# Minibinder substitutions against a Chloracidobacterium NUDIX domain protein

Target, a NUDIX domain protein from Chloracidobacterium: MGIHLQSGWSVSSQGGADLQRYTVSIEFTRQAAQVLQPWDAGYQPTGGDDVQAAVLVPLFFKQGIPHLLLTKRASHLRRHRGEVAFPGGRRDPQDISPVMTALREAQEEIGLPAEQVLVLGLLETFATHTGFRITPVVGVIPYPMEFRLDDRETEALIEVPLPVIARTEAREVRQFIVNHRLRNVYFFHHADRDPIWGASGYIVQQFLDVVYPLVIADLAGEAVF

Starting minibinder: MMRIRYLVIVTYKKGKKKGLFFRSKIVNLPKDTDVIEYLQEILDKYQKKYGEKAKIRVEGFEI

All structures and effects on binding described here come from a model's assessment of the interface, not from measurement.

## Hydrophobic positions on the first strand

The first mutant carries Leu7Glu, and its predicted affinity is far lower than that of the starting design, which remains the parent sequence. Binder Leu7 rests against target Trp39 and Val119, whereas the glutamate version cannot be placed reliably on the target. Burying a charge between two hydrophobic side chains is probably too costly.

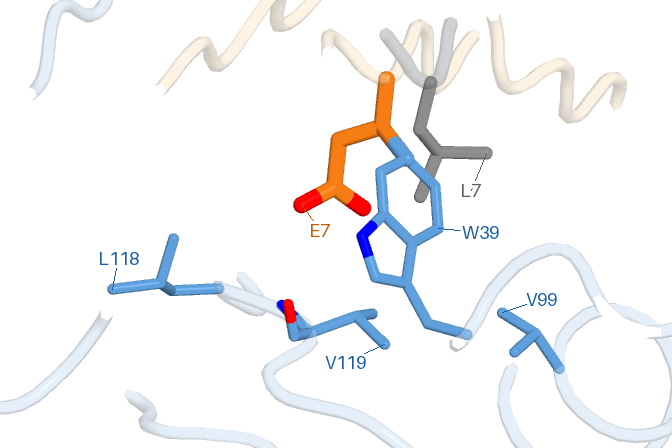
Binder Leu7Glu, with the old side chain in gray, the new one in orange, and target Trp39, Val99, Leu118 and Val119 in blue. These views use one predicted model apiece and draw its polar contacts as dashes; some don't hold up in repeat predictions, and the text doesn't count them.

Ile9Tyr, further along the strand, also lowers predicted affinity sharply. The isoleucine fits against target Leu103, Ala114 and Glu115, and with tyrosine no trustworthy complex emerges. The larger, rigid ring may not fit a space that suits a branched aliphatic side chain.

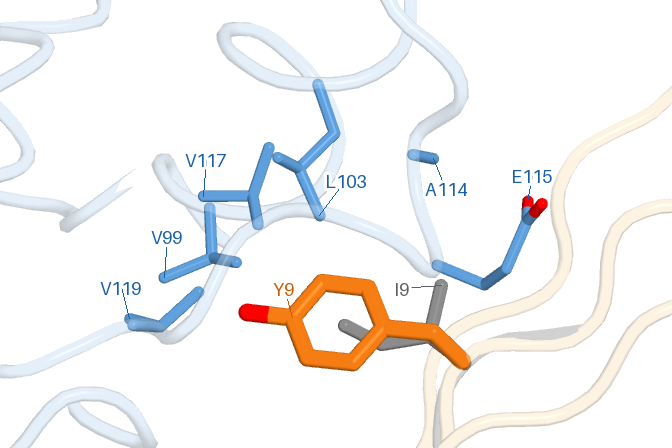
Binder Ile9Tyr, laid onto the parent's pose, with target Leu103, Ala114, Glu115 and Val117.

## Charged side chains and the second strand

With Arg57Gln, on the binder's third strand, predicted affinity falls. The arginine hydrogen bonds to target Ser10, Tyr22 and the backbone of Glu115. Glutamine keeps the Tyr22 bond, still touches Glu115 and reaches the backbone of target Val117, but gives up the bonds to Ser10 and Glu115. New contacts from binder Ser24 and Glu59 to target Trp39 apparently do not compensate.

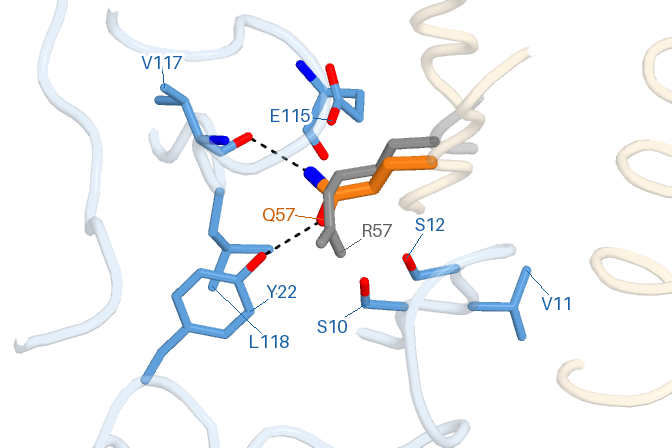
Binder Arg57Gln with target Ser10, Tyr22, Glu115 and Val117.

Predicted affinity falls steeply for Arg57Tyr. The arginine's hydrogen-bond network gives way to an uncertain binding mode. Tyrosine can donate a hydrogen bond, but its stiff ring probably cannot link separate parts of the target as a long, flexible arginine does.

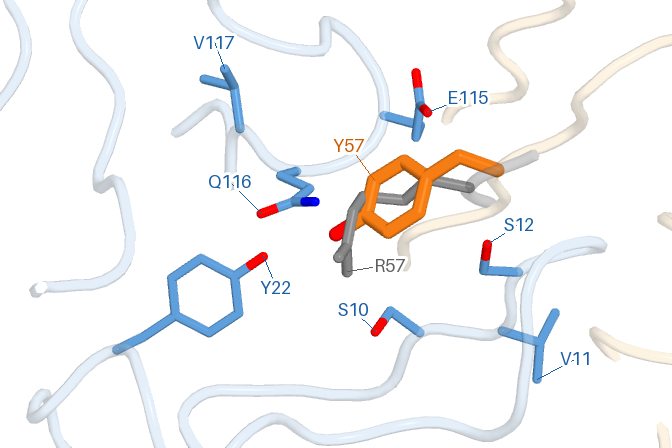
Binder Arg57Tyr with target Ser10, Ser12, Tyr22 and Glu115.

Arg5Glu, on the first strand, gives a much lower predicted affinity. Binder Arg5 lies along target Pro38, Trp39 and Asp40 and forms a salt bridge with the aspartate. The mutant has no dependable placement, plausibly because reversing the charge turns that attraction into repulsion.

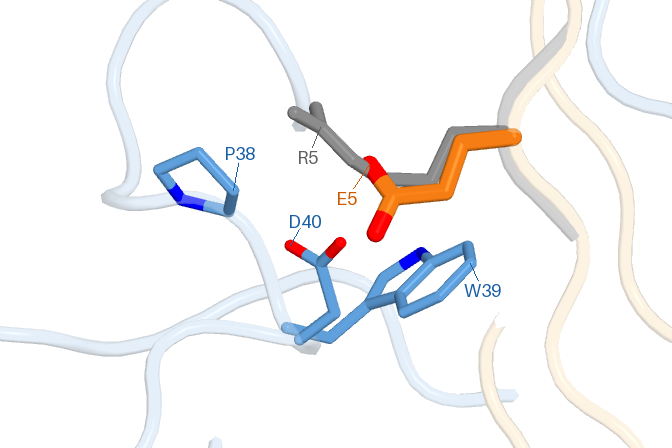
Binder Arg5Glu, laid onto the parent's pose, with target Pro38, Trp39 and Asp40.

The same reversal on the third strand, Arg57Glu, brings a large fall in predicted affinity, and the complex is left poorly defined. A carboxylate cannot replace arginine as a hydrogen-bond donor, and it would sit near the negative charge of target Glu115. Taken together, the substitutions here suggest a need for both reach and donor groups, which glutamine partly supplies.

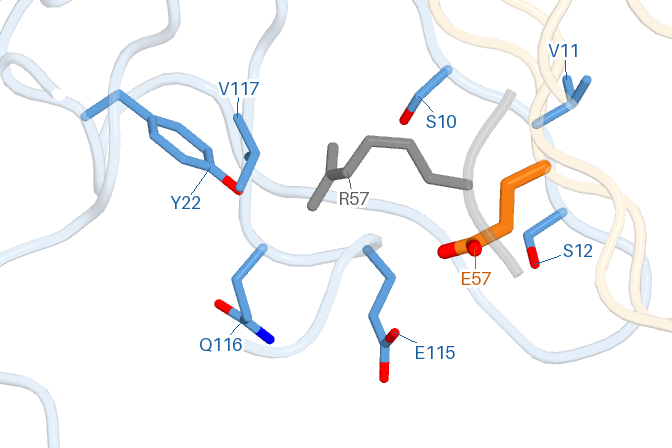
Binder Arg57Glu with target Ser10, Tyr22, Glu115 and Gln116.

Glu62Lys, at the end of the third strand, leaves predicted affinity about the same and is not carried forward. Both residues lean on target Trp9, and the lysine mutant adds a main-chain hydrogen bond with target Ser7. Neither interaction requires a particular charge, which may explain the tolerance.

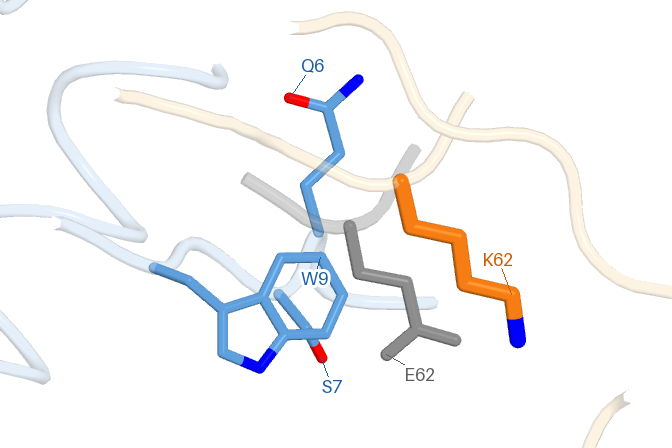
Binder Glu62Lys with target Gln6, Ser7 and Trp9.

On the second strand, Leu20Glu makes predicted affinity far lower. The leucine sits against target Leu103, Arg104 and Ala114, while the mutant finds no convincing position. Although Arg104 offers a possible charge partner, this helical surface seems to favor a nonpolar side chain.

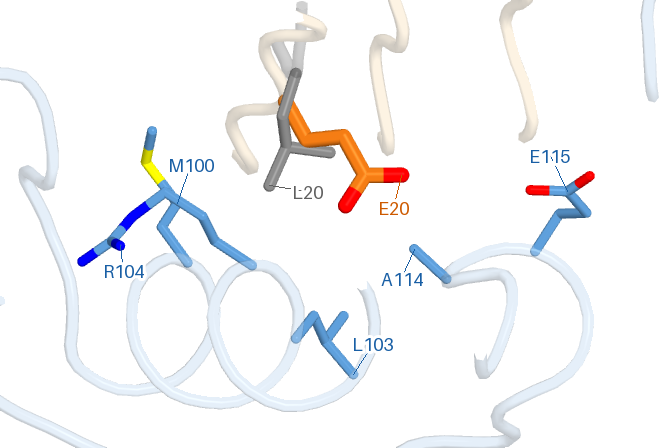
Binder Leu20Glu with target Met100, Leu103, Arg104 and Ala114.

Predicted affinity also drops heavily with Arg5Phe, so the starting design is still the parent sequence. A phenyl ring could in principle lie against target Pro38 and Trp39, but it cannot replace the salt bridge to Asp40, and no reliable arrangement is predicted. With acidic and aromatic replacements both disfavored, the positive charge likely matters.

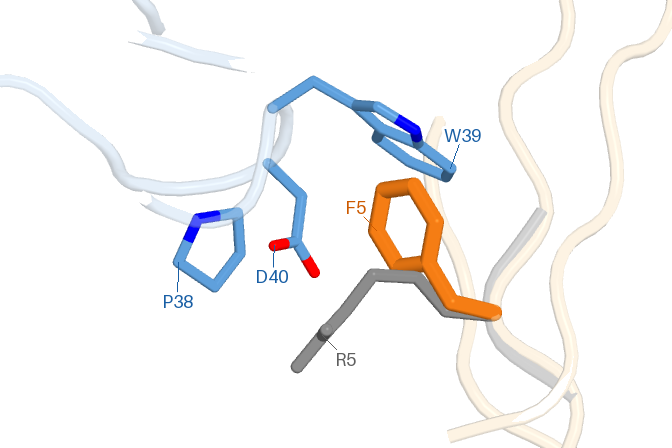
Binder Arg5Phe, laid onto the parent's pose, with target Pro38, Trp39 and Asp40.

## The third strand and its partner on the target

Glu59Gln raises predicted affinity greatly, and this mutant becomes the parent sequence. Like the glutamate, glutamine touches target Leu118 and hydrogen bonds to the backbone of Val119, but it also meets Ser10 and Trp39. Elsewhere, binder Thr11 gains contact with target Ala114, and binder Ser24 hydrogen bonds to target Trp39. The likely benefit is removing a charge from largely hydrophobic surroundings while keeping the side chain's shape and polarity.

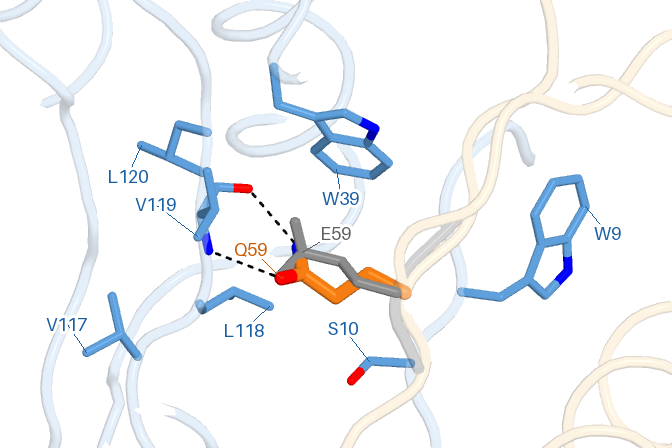
Binder Glu59Gln with target Ser10, Trp39, Leu118 and Val119.

Predicted affinity holds steady with Lys55His, and the parent sequence keeps its lysine. Both side chains lie against target Glu115, and histidine adds a hydrogen bond to it. That bond may simply offset the loss of a full positive charge near the glutamate.

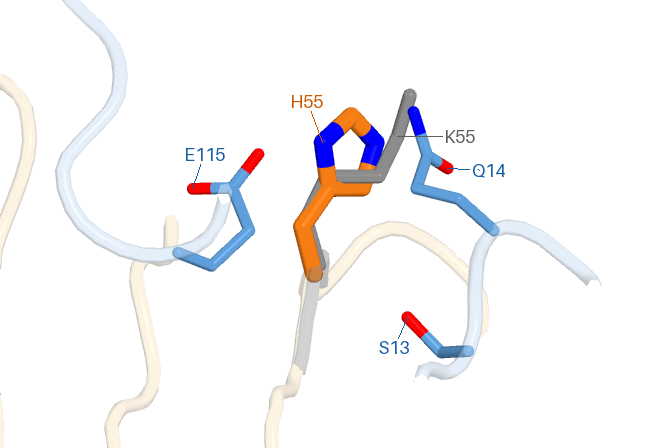
Binder Lys55His with target Ser13, Gln14 and Glu115.

Gln59Tyr sends predicted affinity far below that of the parent sequence. Tyrosine retains the contacts with target Ser10 and Trp39 and bonds to the backbone of Val117 as well as Val119, but it leaves Leu118. Binder Arg5, Lys18 and Ser24 also lose their interactions with target Pro38, Gln107 and Trp39, respectively. The bulky ring seems to be accommodated at the expense of the wider interface.

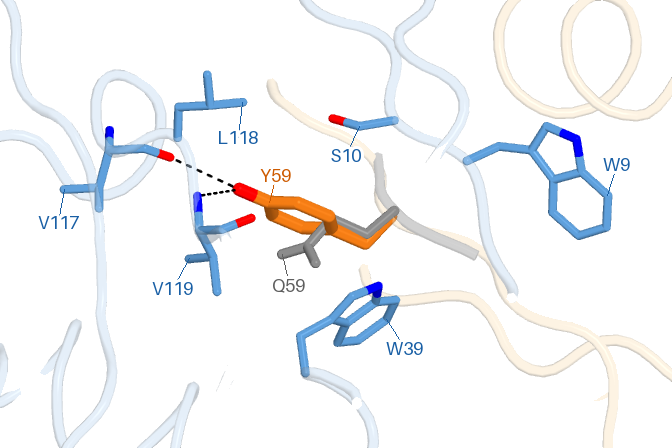
Binder Gln59Tyr, with the parent laid onto the mutant's pose, beside target Ser10, Trp39, Val117, Leu118 and Val119.

With Phe61Tyr, predicted affinity rises, and the substitution joins Glu59Gln in the parent sequence. Either ring contacts target Ala33 and Trp39, so the contacts do not explain the gain. The added hydroxyl might suit a partly exposed site.

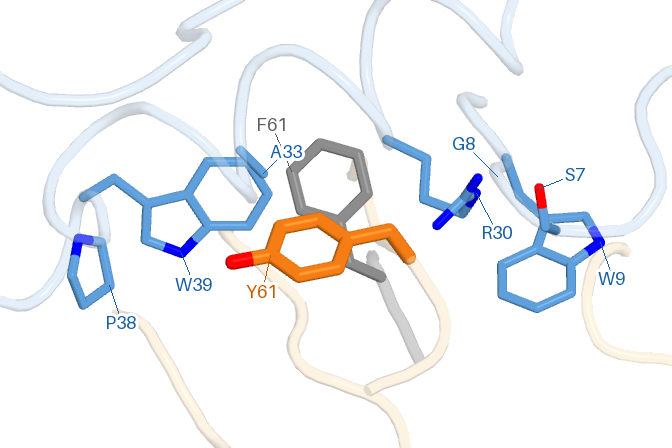
Binder Phe61Tyr with target Gly8, Arg30, Ala33 and Trp39.

Gly60Val causes a large drop in predicted affinity. The main-chain hydrogen bond with target Trp9 survives, and the new side chain touches that tryptophan. However, binder Ile4 and Val35 lose their hold on Trp9, and binder Ile36 separates from target Val11. Glycine probably leaves the room these residues need to close around the target strand.

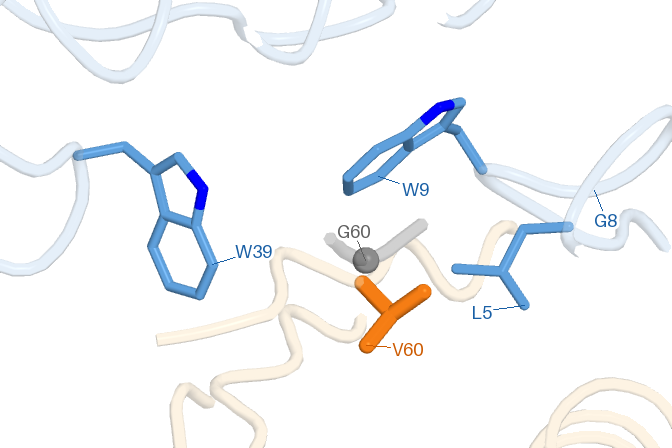
Binder Gly60Val with target Leu5, Gly8, Trp9 and Trp39.

## The sheet face against the target helices

Ile9Tyr, now made in the parent sequence carrying Gln59 and Tyr61, again gives a far lower predicted affinity. This time the tyrosine can be placed: it keeps the isoleucine's contacts with target Leu103, Ala114 and Glu115 and adds a hydrogen bond to the Val117 backbone. Yet binder Arg5, Leu7 and Thr11 lose contact with target Pro38, Val119 and Ala114, respectively. This suggests that the ring pushes the first strand out of position.

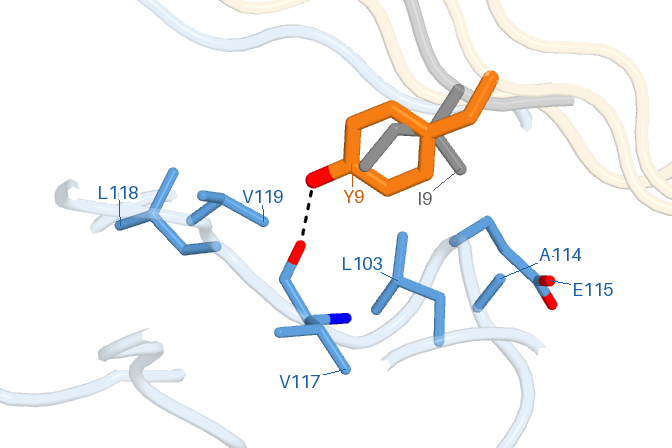
Binder Ile9Tyr with target Leu103, Ala114, Glu115, Val117 and Val119.

For Leu20Pro, predicted affinity is lower. Proline still meets target Leu103 and Arg104 and also reaches Ala114, but its neighbors rearrange. Binder Thr11 trades its close fit against target Ala114 for hydrogen bonds to the backbones of Ala114 and Glu115, while target Gln107 loses binder Lys18 and bonds to the backbone of binder Gly19. Proline lacks an amide hydrogen and restricts the main chain, so it may distort the second strand despite being nonpolar.

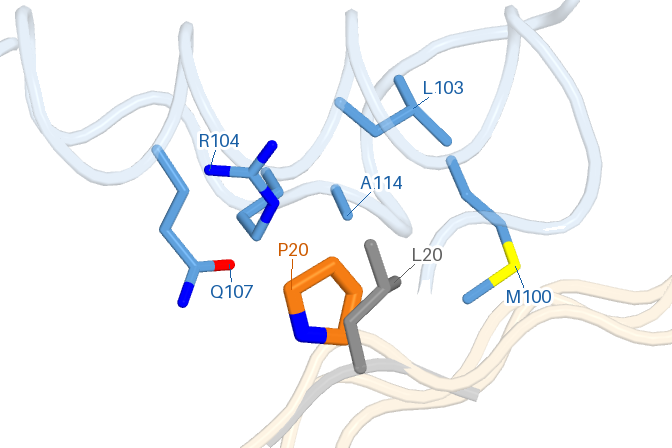
Binder Leu20Pro with target Leu103, Arg104, Gln107 and Ala114.

Phe22Val, also on the second strand, has a higher predicted affinity and is kept. Phenylalanine spans target Ser97, Val99 and Met100, whereas valine touches only Met100, so the contacts alone do not account for the rise. Valine's preference for β-strands, or an easier fit of a small side chain against the helix, could contribute.

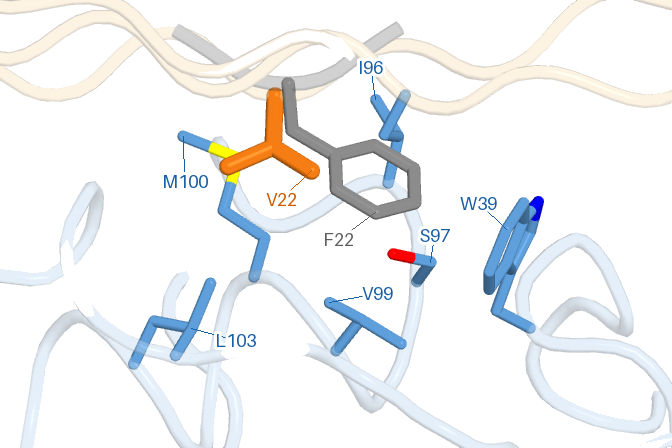
Binder Phe22Val with target Ile96, Ser97, Val99 and Met100.

## The interface as a whole

The best design overall combines Phe22Val, Glu59Gln and Phe61Tyr. Its predicted affinity is far higher than that of the starting design, and its interface is modelled with confidence.

Final sequence: MMRIRYLVIVTYKKGKKKGLFVRSKIVNLPKDTDVIEYLQEILDKYQKKYGEKAKIRVQGYEI

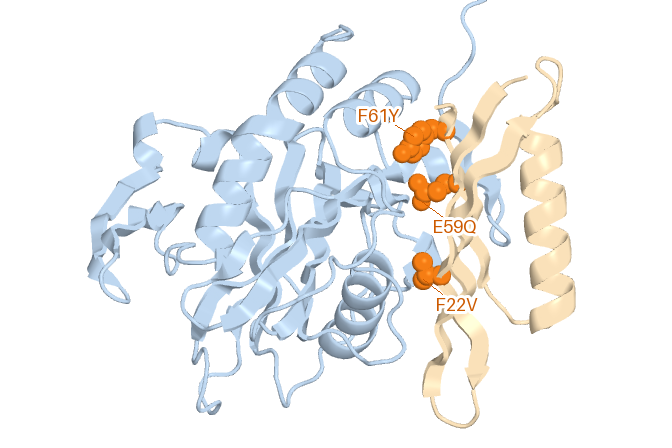
The final complex, with the target in pale blue, the binder in pale orange, and binder Val22, Gln59 and Tyr61 as orange spheres.

The predictions favor a binder that pairs a strand with the target's own, here through main-chain hydrogen bonds from binder positions 56, 58, 60 and 62 to target Ser13, Val11, Trp9 and Ser7. Glycine suits position 60, apparently letting hydrophobic residues from the binder's helix and first strand gather around target Trp9.

Across the binder's sheet, they favor aliphatic side chains of modest size: Leu7 against target Trp39 and Val119, Ile9 and Leu20 around target Leu103, and Val22 on target Met100. The preferred polar anchors are Arg5 for target Asp40, Arg57 for target Ser10, Tyr22 and Glu115, and a neutral Gln59 for the backbone of target Val119. Tyrosine is preferred to phenylalanine at binder position 61, while positions 55 and 62 tolerate the substitutions tried.

The changes to avoid in the binder, by these predictions, are negative charge at positions 5, 7, 20, 57 and 59, aromatic rings at 5, 9, 57 and 59, added bulk at 60, and proline at 20. An extra local hydrogen bond is not expected to help when it costs contacts elsewhere in the interface.